# A nanobody interface with BamE

## The starting interface

The starting design is a 115-residue nanobody modelled against BamE, an outer membrane protein assembly factor from Alphaproteobacteria. All structures, gains and losses described here are computational estimates, not measurements.

Target sequence: MRHALIITAAAMALAACATSEGYRQQTEQFLGAHADTLIVEFGSPMSRDRLSDGSEVWTYQSRERRFQPGGYRSVPRERRITYRDSEGRRRERTEQYTDTVYEPPREWTVECETRFILSPDRRVTDFRFQGEGCVAPEIY

Starting nanobody: QLQLVESGGGLVQAGGSMRLSCAASRNIKYNEVGWHRQAPGKQRELVAKIYLTSTDYADSVKGRFTISRDNTKNTVYLQMNSLKVEDTAVYYCAAKNFITSKEYWGQGTQVTVSS

Here is the predicted structure of the unmutated complex.
């Protein structure tokens, strides 16, 4: 419906971040799916392993470059201040202040490995994933 | 495998509107879909993308362009309003799979904005 398009645009303003829980939610939608669905959606896996009970493990991997622009960030800090009171005695107090730290731009590669467990009749029964790249928006 | 076909491009006067369509050969529910553009002599740039309920736009098009999808038609749209001459480019539809990060690209559609 066209009304959902307007709501979708407003929801984008709330900035649903990509998280590992989002990846799990998206991936769990394939539980019970036939292996053909994985081929159609994701193509051939990088590897297929057969387990002793006739089940299979299909492994998928991804690599992506990430970029974070540089900038300045405010950091709360504490320092000890030494002073002399009206009687000349040395005293200390802790003072809170804000420091400004420059963060240079960064570029790095993230990876994600996803393994689907398939029953002997080739239906997805379980999955595992690992890696910094295993993130997706959470289903709301 | 996944094929993407863009349509809706053409010639339009500055200030006008145009709607691009990206038809997928199969369900794209599990794909991040985006519109990219490449103007002559420039690098290809992301214009807008949509993934589930999340959308994102390049600063140069915010407020003028709207990306949307119709999963029953396996189609993603780019509504372009208040077009400027600098919006002239070949517009490409691309889909990316969240499991493999593999990208699929259409062949592009020309958009020409005349003053």
């Amino acid at each position: 419906m066209r009304h959902a398009l307007i709501i979708t645009a407003a929801a984008m303003a709330l900035a649903a971040c990509a998280t590992s829980e989002g990846y799990r939610q998206q991936t769990e939608q394939f539980l019970g799916a036939h292996a053909d669905t994985l081929i159609v959606e994701f193509g051939s896996p990088m590897s297929r392993d057969r387990l002793s009970d006739g089940s299979e493990v299909w492994t998928y991997q991804s690599r992506e470059r990430r970029f974070q622009p540089g900038g300045y960030r405010s950091v709360p800090r504490e320092r000890r201040i030494t002073y002399r009171d009206s009687e000349g005695r040395r005293r200390e107090r802790t003072e809170q202040y804000t420091d400004t730290v420059y963060e240079p731009p960064r570029e790095w590669t993230v990876e994600c490995e996803t393994r689907f467990i398939l029953s002997p009749d080739r239906r997805v029964t379980d999955f595992r994933f690992q890696g910094e790249g295993c993130v997706a928006p959470e289903i709301y | 495998q996944l094929q993407l076909v863009e349509s809706g491009g053409g010639l339009v006067q500055a200030g006008g509107s145009m709607r691009l369509s990206c038809a997928a050969s199969r369900n794209i529910k599990y794909n991040e879909v985006g519109w990219h553009r490449q103007a002559p002599g420039k690098q290809r740039e992301l214009v807008a993308k949509i993934y589930l309920t999340s959308t994102d736009y390049a600063d140069s098009v915010k407020g003028r362009f709207t990306i949307s999808r119709d999963n029953t038609k396996n189609t993603v749209y780019l509504q372009m309003n208040s077009l400027k001459v600098e919006d002239t480019a070949v517009y490409y539809c691309a889909a990316k799979n969240f499991i493999t990060s593999k990208e699929y690209w259409g062949q592009g559609t020309q958009v020409t904005v005349s003053s």

Numbering is sequential along each chain and follows no antibody scheme. Substitutions always refer to the binder.

The binder's CDR3 lays N97, F98, I99 and T100 against a largely aromatic surface that includes target Y23, F30, F42 and Y60, while binder K96 pairs with target E64. In CDR1, R26 and Y30 both meet target E41. In CDR2, Y51 rests on target A136 and P137. Each candidate is made from the incumbent, the best design so far.

## CDR3 and CDR2 around the aromatic surface

The D56L/F98Q variant is one to drop, with weaker predicted binding. Binder D56 in CDR2 has no steady partner, whereas F98 lies against target Y23, Q26, F30 and F42. The candidate has no reliable pose. Loss of the phenyl ring is a plausible cause, although the two substitutions are not separated.

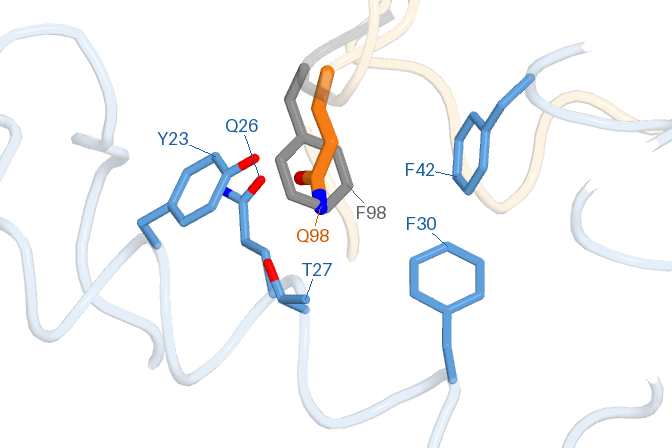
F98Q is shown with target Y23, Q26, F30 and F42, with the old side chain gray, the new one orange and the target's residues blue. Only one of the repeated predictions is pictured each time, with dashes for its possible hydrogen bonds; the text counts only contacts that most of the models share.

All told, T55L/N97F is predicted to bind far more weakly. Binder T55 makes no lasting contact, but N97 hydrogen-bonds to the backbone of target E41 and touches target F42. Phenylalanine is bulkier and its side chain cannot make that bond, which may explain why the pair leaves the binder's placement uncertain.

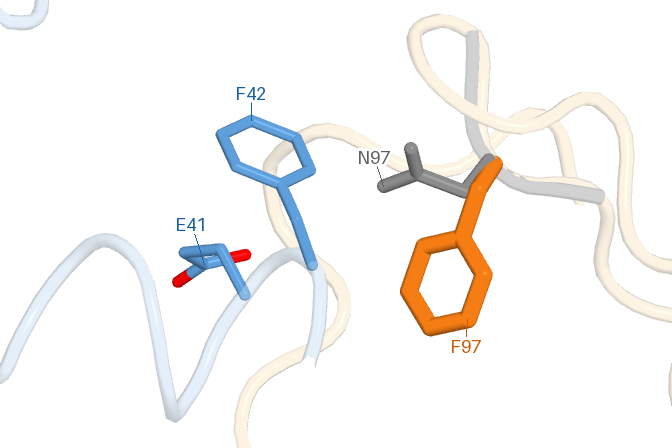
N97F is shown beside target E41 and F42.

The Y51R/S101G variant's modelled binding underperforms the incumbent. Binder Y51 covers target A136 and P137, and binder S101 only grazes target S62, R63 and E64. No dependable pose emerges. Either removing a ring from the proline or loosening CDR3 with glycine could contribute.

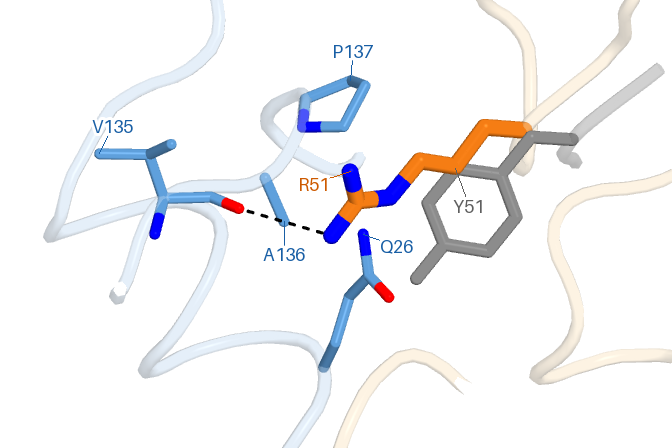
Y51R is shown with target Q26, V135, A136 and P137.

T100E is discarded, as its computed binding is far worse. Binder T100 sits against target F42 and Y60, and the glutamate variant cannot be placed with confidence. A carboxylate probably fits poorly beside these rings, on a surface that also carries acidic target E64.

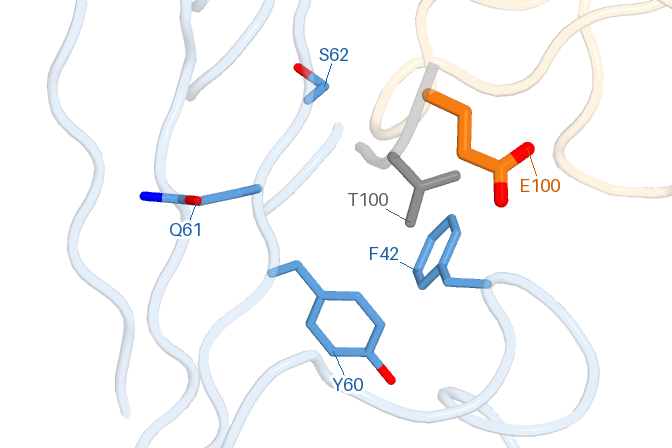
T100E is shown with target F42, Y60, Q61 and S62.

Overall, I99N is expected to bind much more weakly. Binder I99 nestles among target Y23, F42, Y60 and T114, and with asparagine no clear binding mode remains. The likely cost is replacing a hydrocarbon with an amide that must shed water to enter a mostly nonpolar pocket.

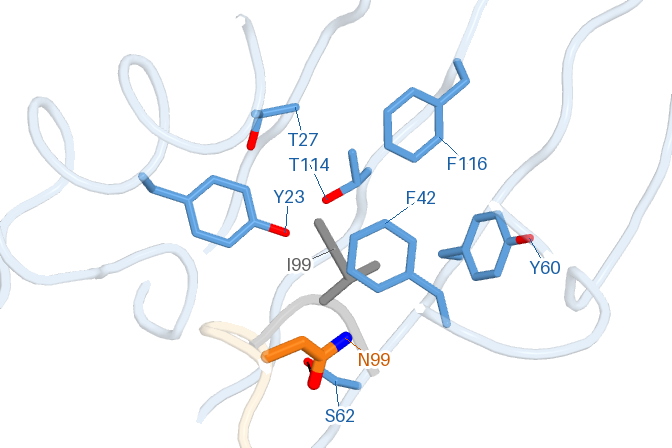
I99N is shown among target Y23, F42, Y60, T114 and F116.

The predicted binding of F98D falls far below that of the incumbent, which is still the starting design. The ring that meets target Y23, Q26, F30 and F42 gives way to a short, charged side chain, and the pose becomes uncertain. This single substitution suggests that position 98 needs nonpolar bulk.

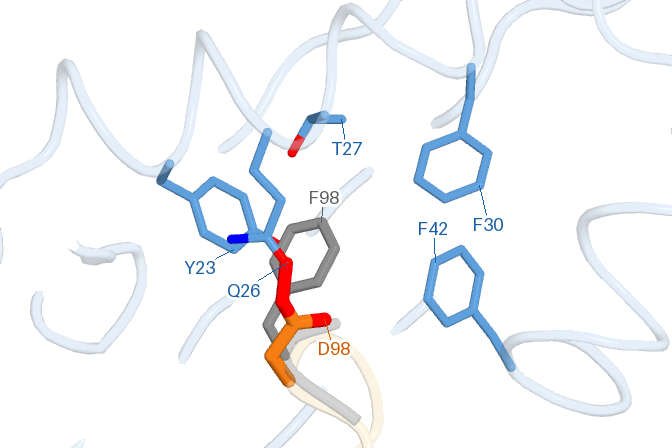
F98D is shown among target Y23, Q26, T27, F30 and F42.

T55F/I99M is a keeper: it is predicted to bind better and becomes the incumbent. Binder F55 reaches target M12, where threonine had no steady partner. Binder M99 retains target F42, Y60 and T114, exchanges target Y23 for F116, and forms a backbone hydrogen bond to target S62. Binder Y51 also gains a hydrogen bond to target Q26.

Methionine is nonpolar like isoleucine but longer and more flexible, so it may reach further into the pocket. Both new side chains make new contacts, and neither can take sole credit.

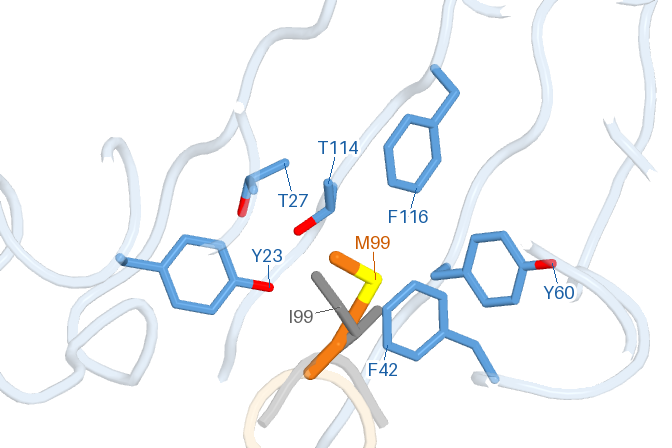
I99M is shown among target Y23, F42, Y60, T114 and F116.

## The acidic residues and the adjoining pocket

On balance, Y30R/N97R binds far more weakly in the prediction. In the incumbent, binder Y30 leans on target F30 and E41, and binder N97 bonds to the E41 backbone. The candidate lacks a credible pose. Although target E41 is acidic, added positive charge apparently cannot replace the fit of the ring and the short amide together.

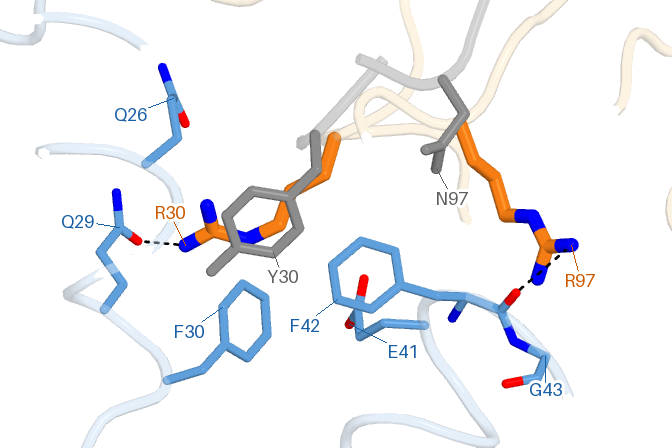
Y30R and N97R are shown with target Q29, F30, E41 and F42.

The computed binding of Y51F/T100R outperforms the incumbent, and both substitutions carry forward. Binder F51 loses the hydrogen bond to target Q26 but still lies against Q26 and P137. Binder position 100 trades contact with target F42 for a salt bridge to target E64 and a hydrogen bond to the backbone of target G133.

Elsewhere, binder R26 and S54 gain hydrogen bonds to the backbones of target V40 and A16, respectively, and binder F98 picks up target T27. Arginine's reach and charge offer a plausible explanation, though Y51F may share in the gain.

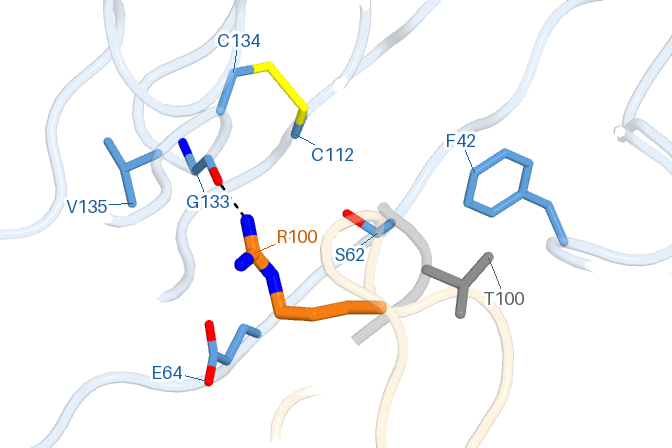
T100R is shown with target F42, E64, G133 and V135.

R26K is rejected, with far poorer predicted binding. In CDR1, R26 forms a salt bridge with target E41, touches target V40 and hydrogen-bonds to its backbone. Lysine preserves the charge, yet yields no trustworthy pose. The broad guanidinium group, with its several hydrogen-bond donors, may be needed to engage both residues at once.

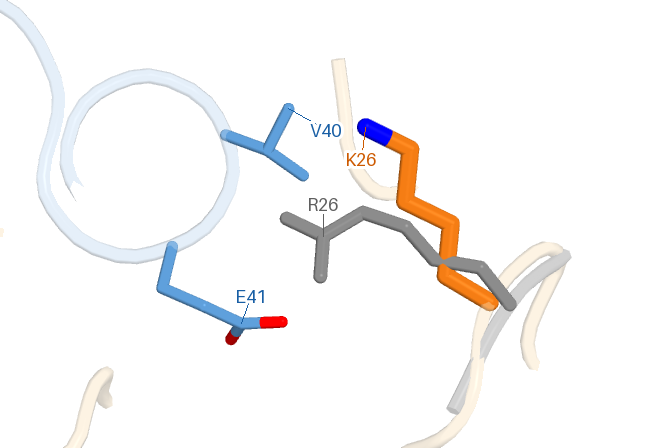
R26K is shown with target V40 and E41, with the variant laid onto the earlier design's pose.

All told, R100I is modelled to bind much more weakly. Isoleucine touches target F42 but gives up the bonds to target E64 and G133, and the binder shifts. Binder S54 loses target A16 and P137, and binder S101 loses its bond to the backbone of target F42. New contacts from binder L52 to target I139 and from binder F98 to target A136 do not appear to compensate. The arginine's polar bonds probably help to hold the whole pose.

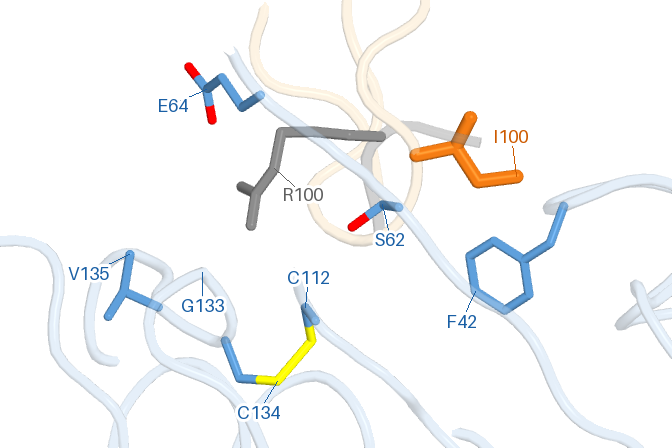
R100I is shown with target F42, E64, G133 and V135.

In predicted binding, S54V/M99E trails the incumbent by a wide margin. Binder S54 bonds to the backbone of target A16 and touches target P137, while binder M99 now lies among target Y23, F42, Y60, T114 and F116. The candidate has no well-defined pose. Burying a charge at position 99 is a likely penalty, consistent with I99N, but losing the serine hydroxyl may also matter.

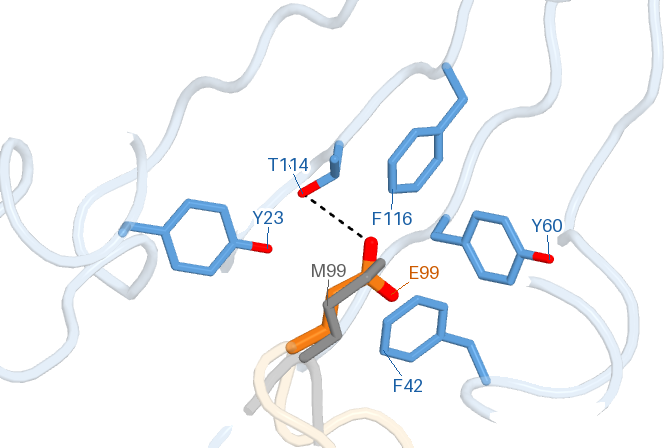
M99E is shown among target Y23, F42, Y60, T114 and F116.

## The helix at target Q26 and its surroundings

Y30F is retained as the new incumbent, with better predicted binding. The binder's ring contacts target Q29, F30 and E41 both before and after, so the contacts do not explain the gain. One possibility is that the hydroxyl cost something to bury and earned no hydrogen bond in return.

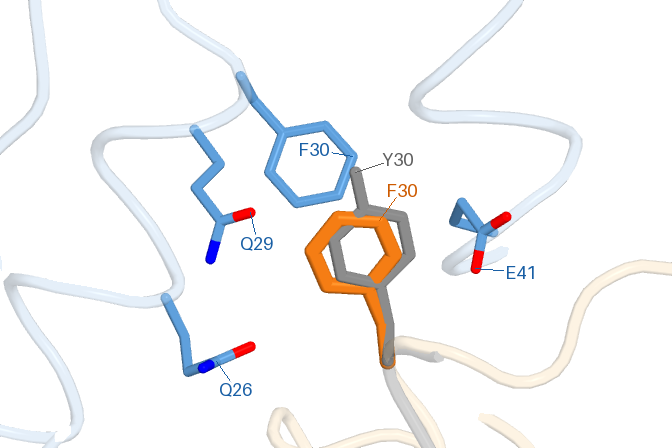
Binder Y30F is shown with target Q26, Q29, F30 and E41.

Taken together, F30L/R100N is expected to bind far more weakly. Leucine removes the binder's ring from target Q29, F30 and E41, and asparagine is neutral and probably too short to bridge target E64 and G133. Binder R100 does lie near the like-charged target R66, but any relief of that repulsion seems insufficient. The pose is unresolved, and either substitution could be responsible.

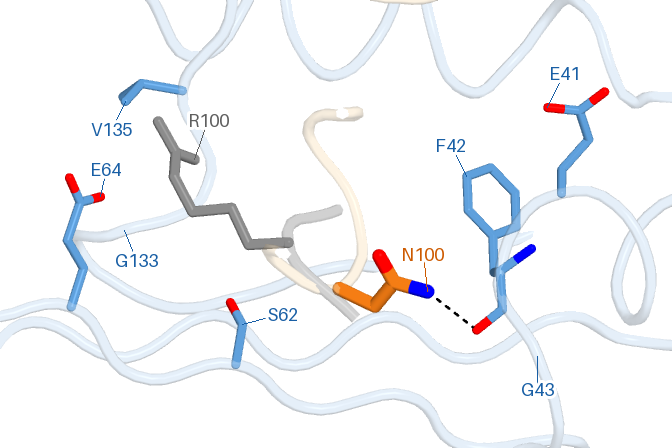
R100N is shown with target F42, S62, E64, G133 and V135.

The F98Y variant's modelled binding falls short of the incumbent's. Tyrosine keeps contact with target Y23, Q26 and F42 and adds hydrogen bonds to the side chain and backbone of target T27, but it loses target F30. The site seems to prefer a plain phenyl ring, even when a hydroxyl can find partners.

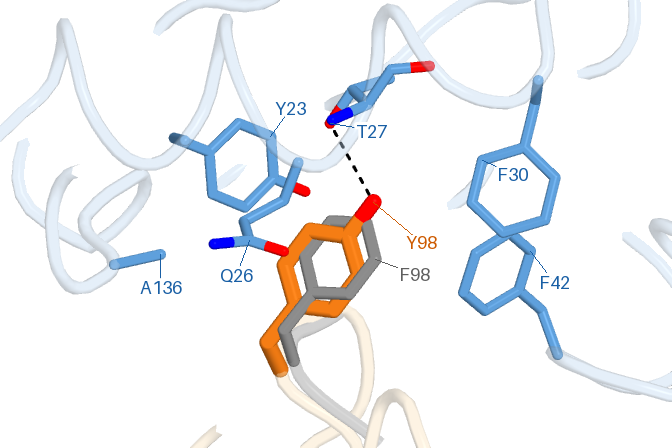
F98Y is shown among target Y23, Q26, T27, F30 and F42.

L52G is a keeper, predicted to bind better than the incumbent. In CDR2, L52 only brushes target Q26, P137 and I139, and glycine has no steady contact at all. The gains appear elsewhere: binder F55 meets target L14, and binder R100 adds a hydrogen bond to the backbone of target V135. Less bulk or greater backbone freedom may let the neighboring loops settle.

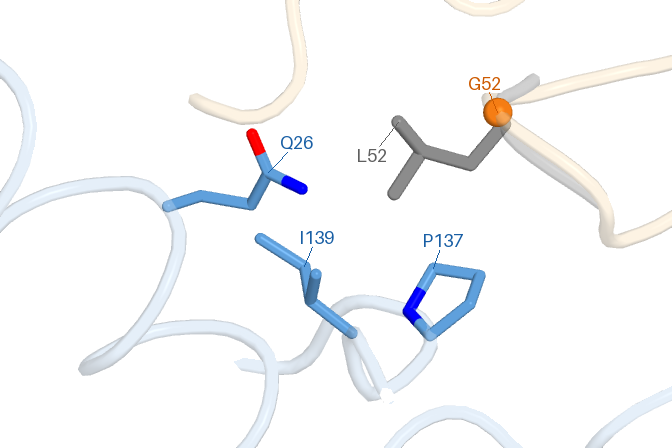
L52G is shown with target Q26, P137 and I139.

## The complete interface

The best design carries Y30F/Y51F/L52G/T55F/I99M/T100R. Its interface is modelled with confidence, and its predicted binding is far better than that of the start.

Final nanobody: QLQLVESGGGLVQAGGSMRLSCAASRNIKFNEVGWHRQAPGKQRELVAKIFGTSFDYADSVKGRFTISRDNTKNTVYLQMNSLKVEDTAVYYCAAKNFMRSKEYWGQGTQVTVSS

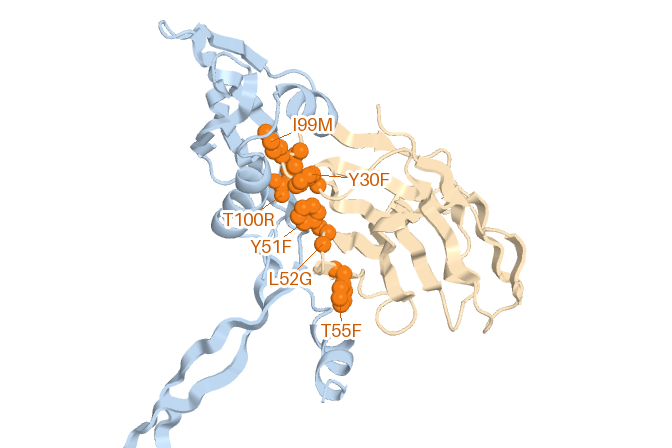
The final complex is shown with the target pale blue, the binder pale orange and the side chains that differ from the start as orange spheres.

The predictions favor a nonpolar CDR3 core on the surface formed by target Y23, F30, F42 and Y60. That means phenylalanine at binder position 98 and a hydrophobic side chain at 99, where methionine reaches target F116.

Around this core they favor specific polar contacts: binder R26 with target V40 and E41, and binder R100 with target E64 and the backbones of target G133 and V135. Binder N97 and S54 also bond to the target backbone, although neither is varied alone. At the rim, the favored design has phenylalanine at binder position 30 and glycine at 52. It also has phenylalanines at 51 and 55, against target P137 and target A13 and L14 respectively, each supported only as part of a pair.

The predictions argue against polar or acidic side chains at binder positions 98 and 99, glutamate or isoleucine at 100, and even the conservative substitutions R26K and F98Y.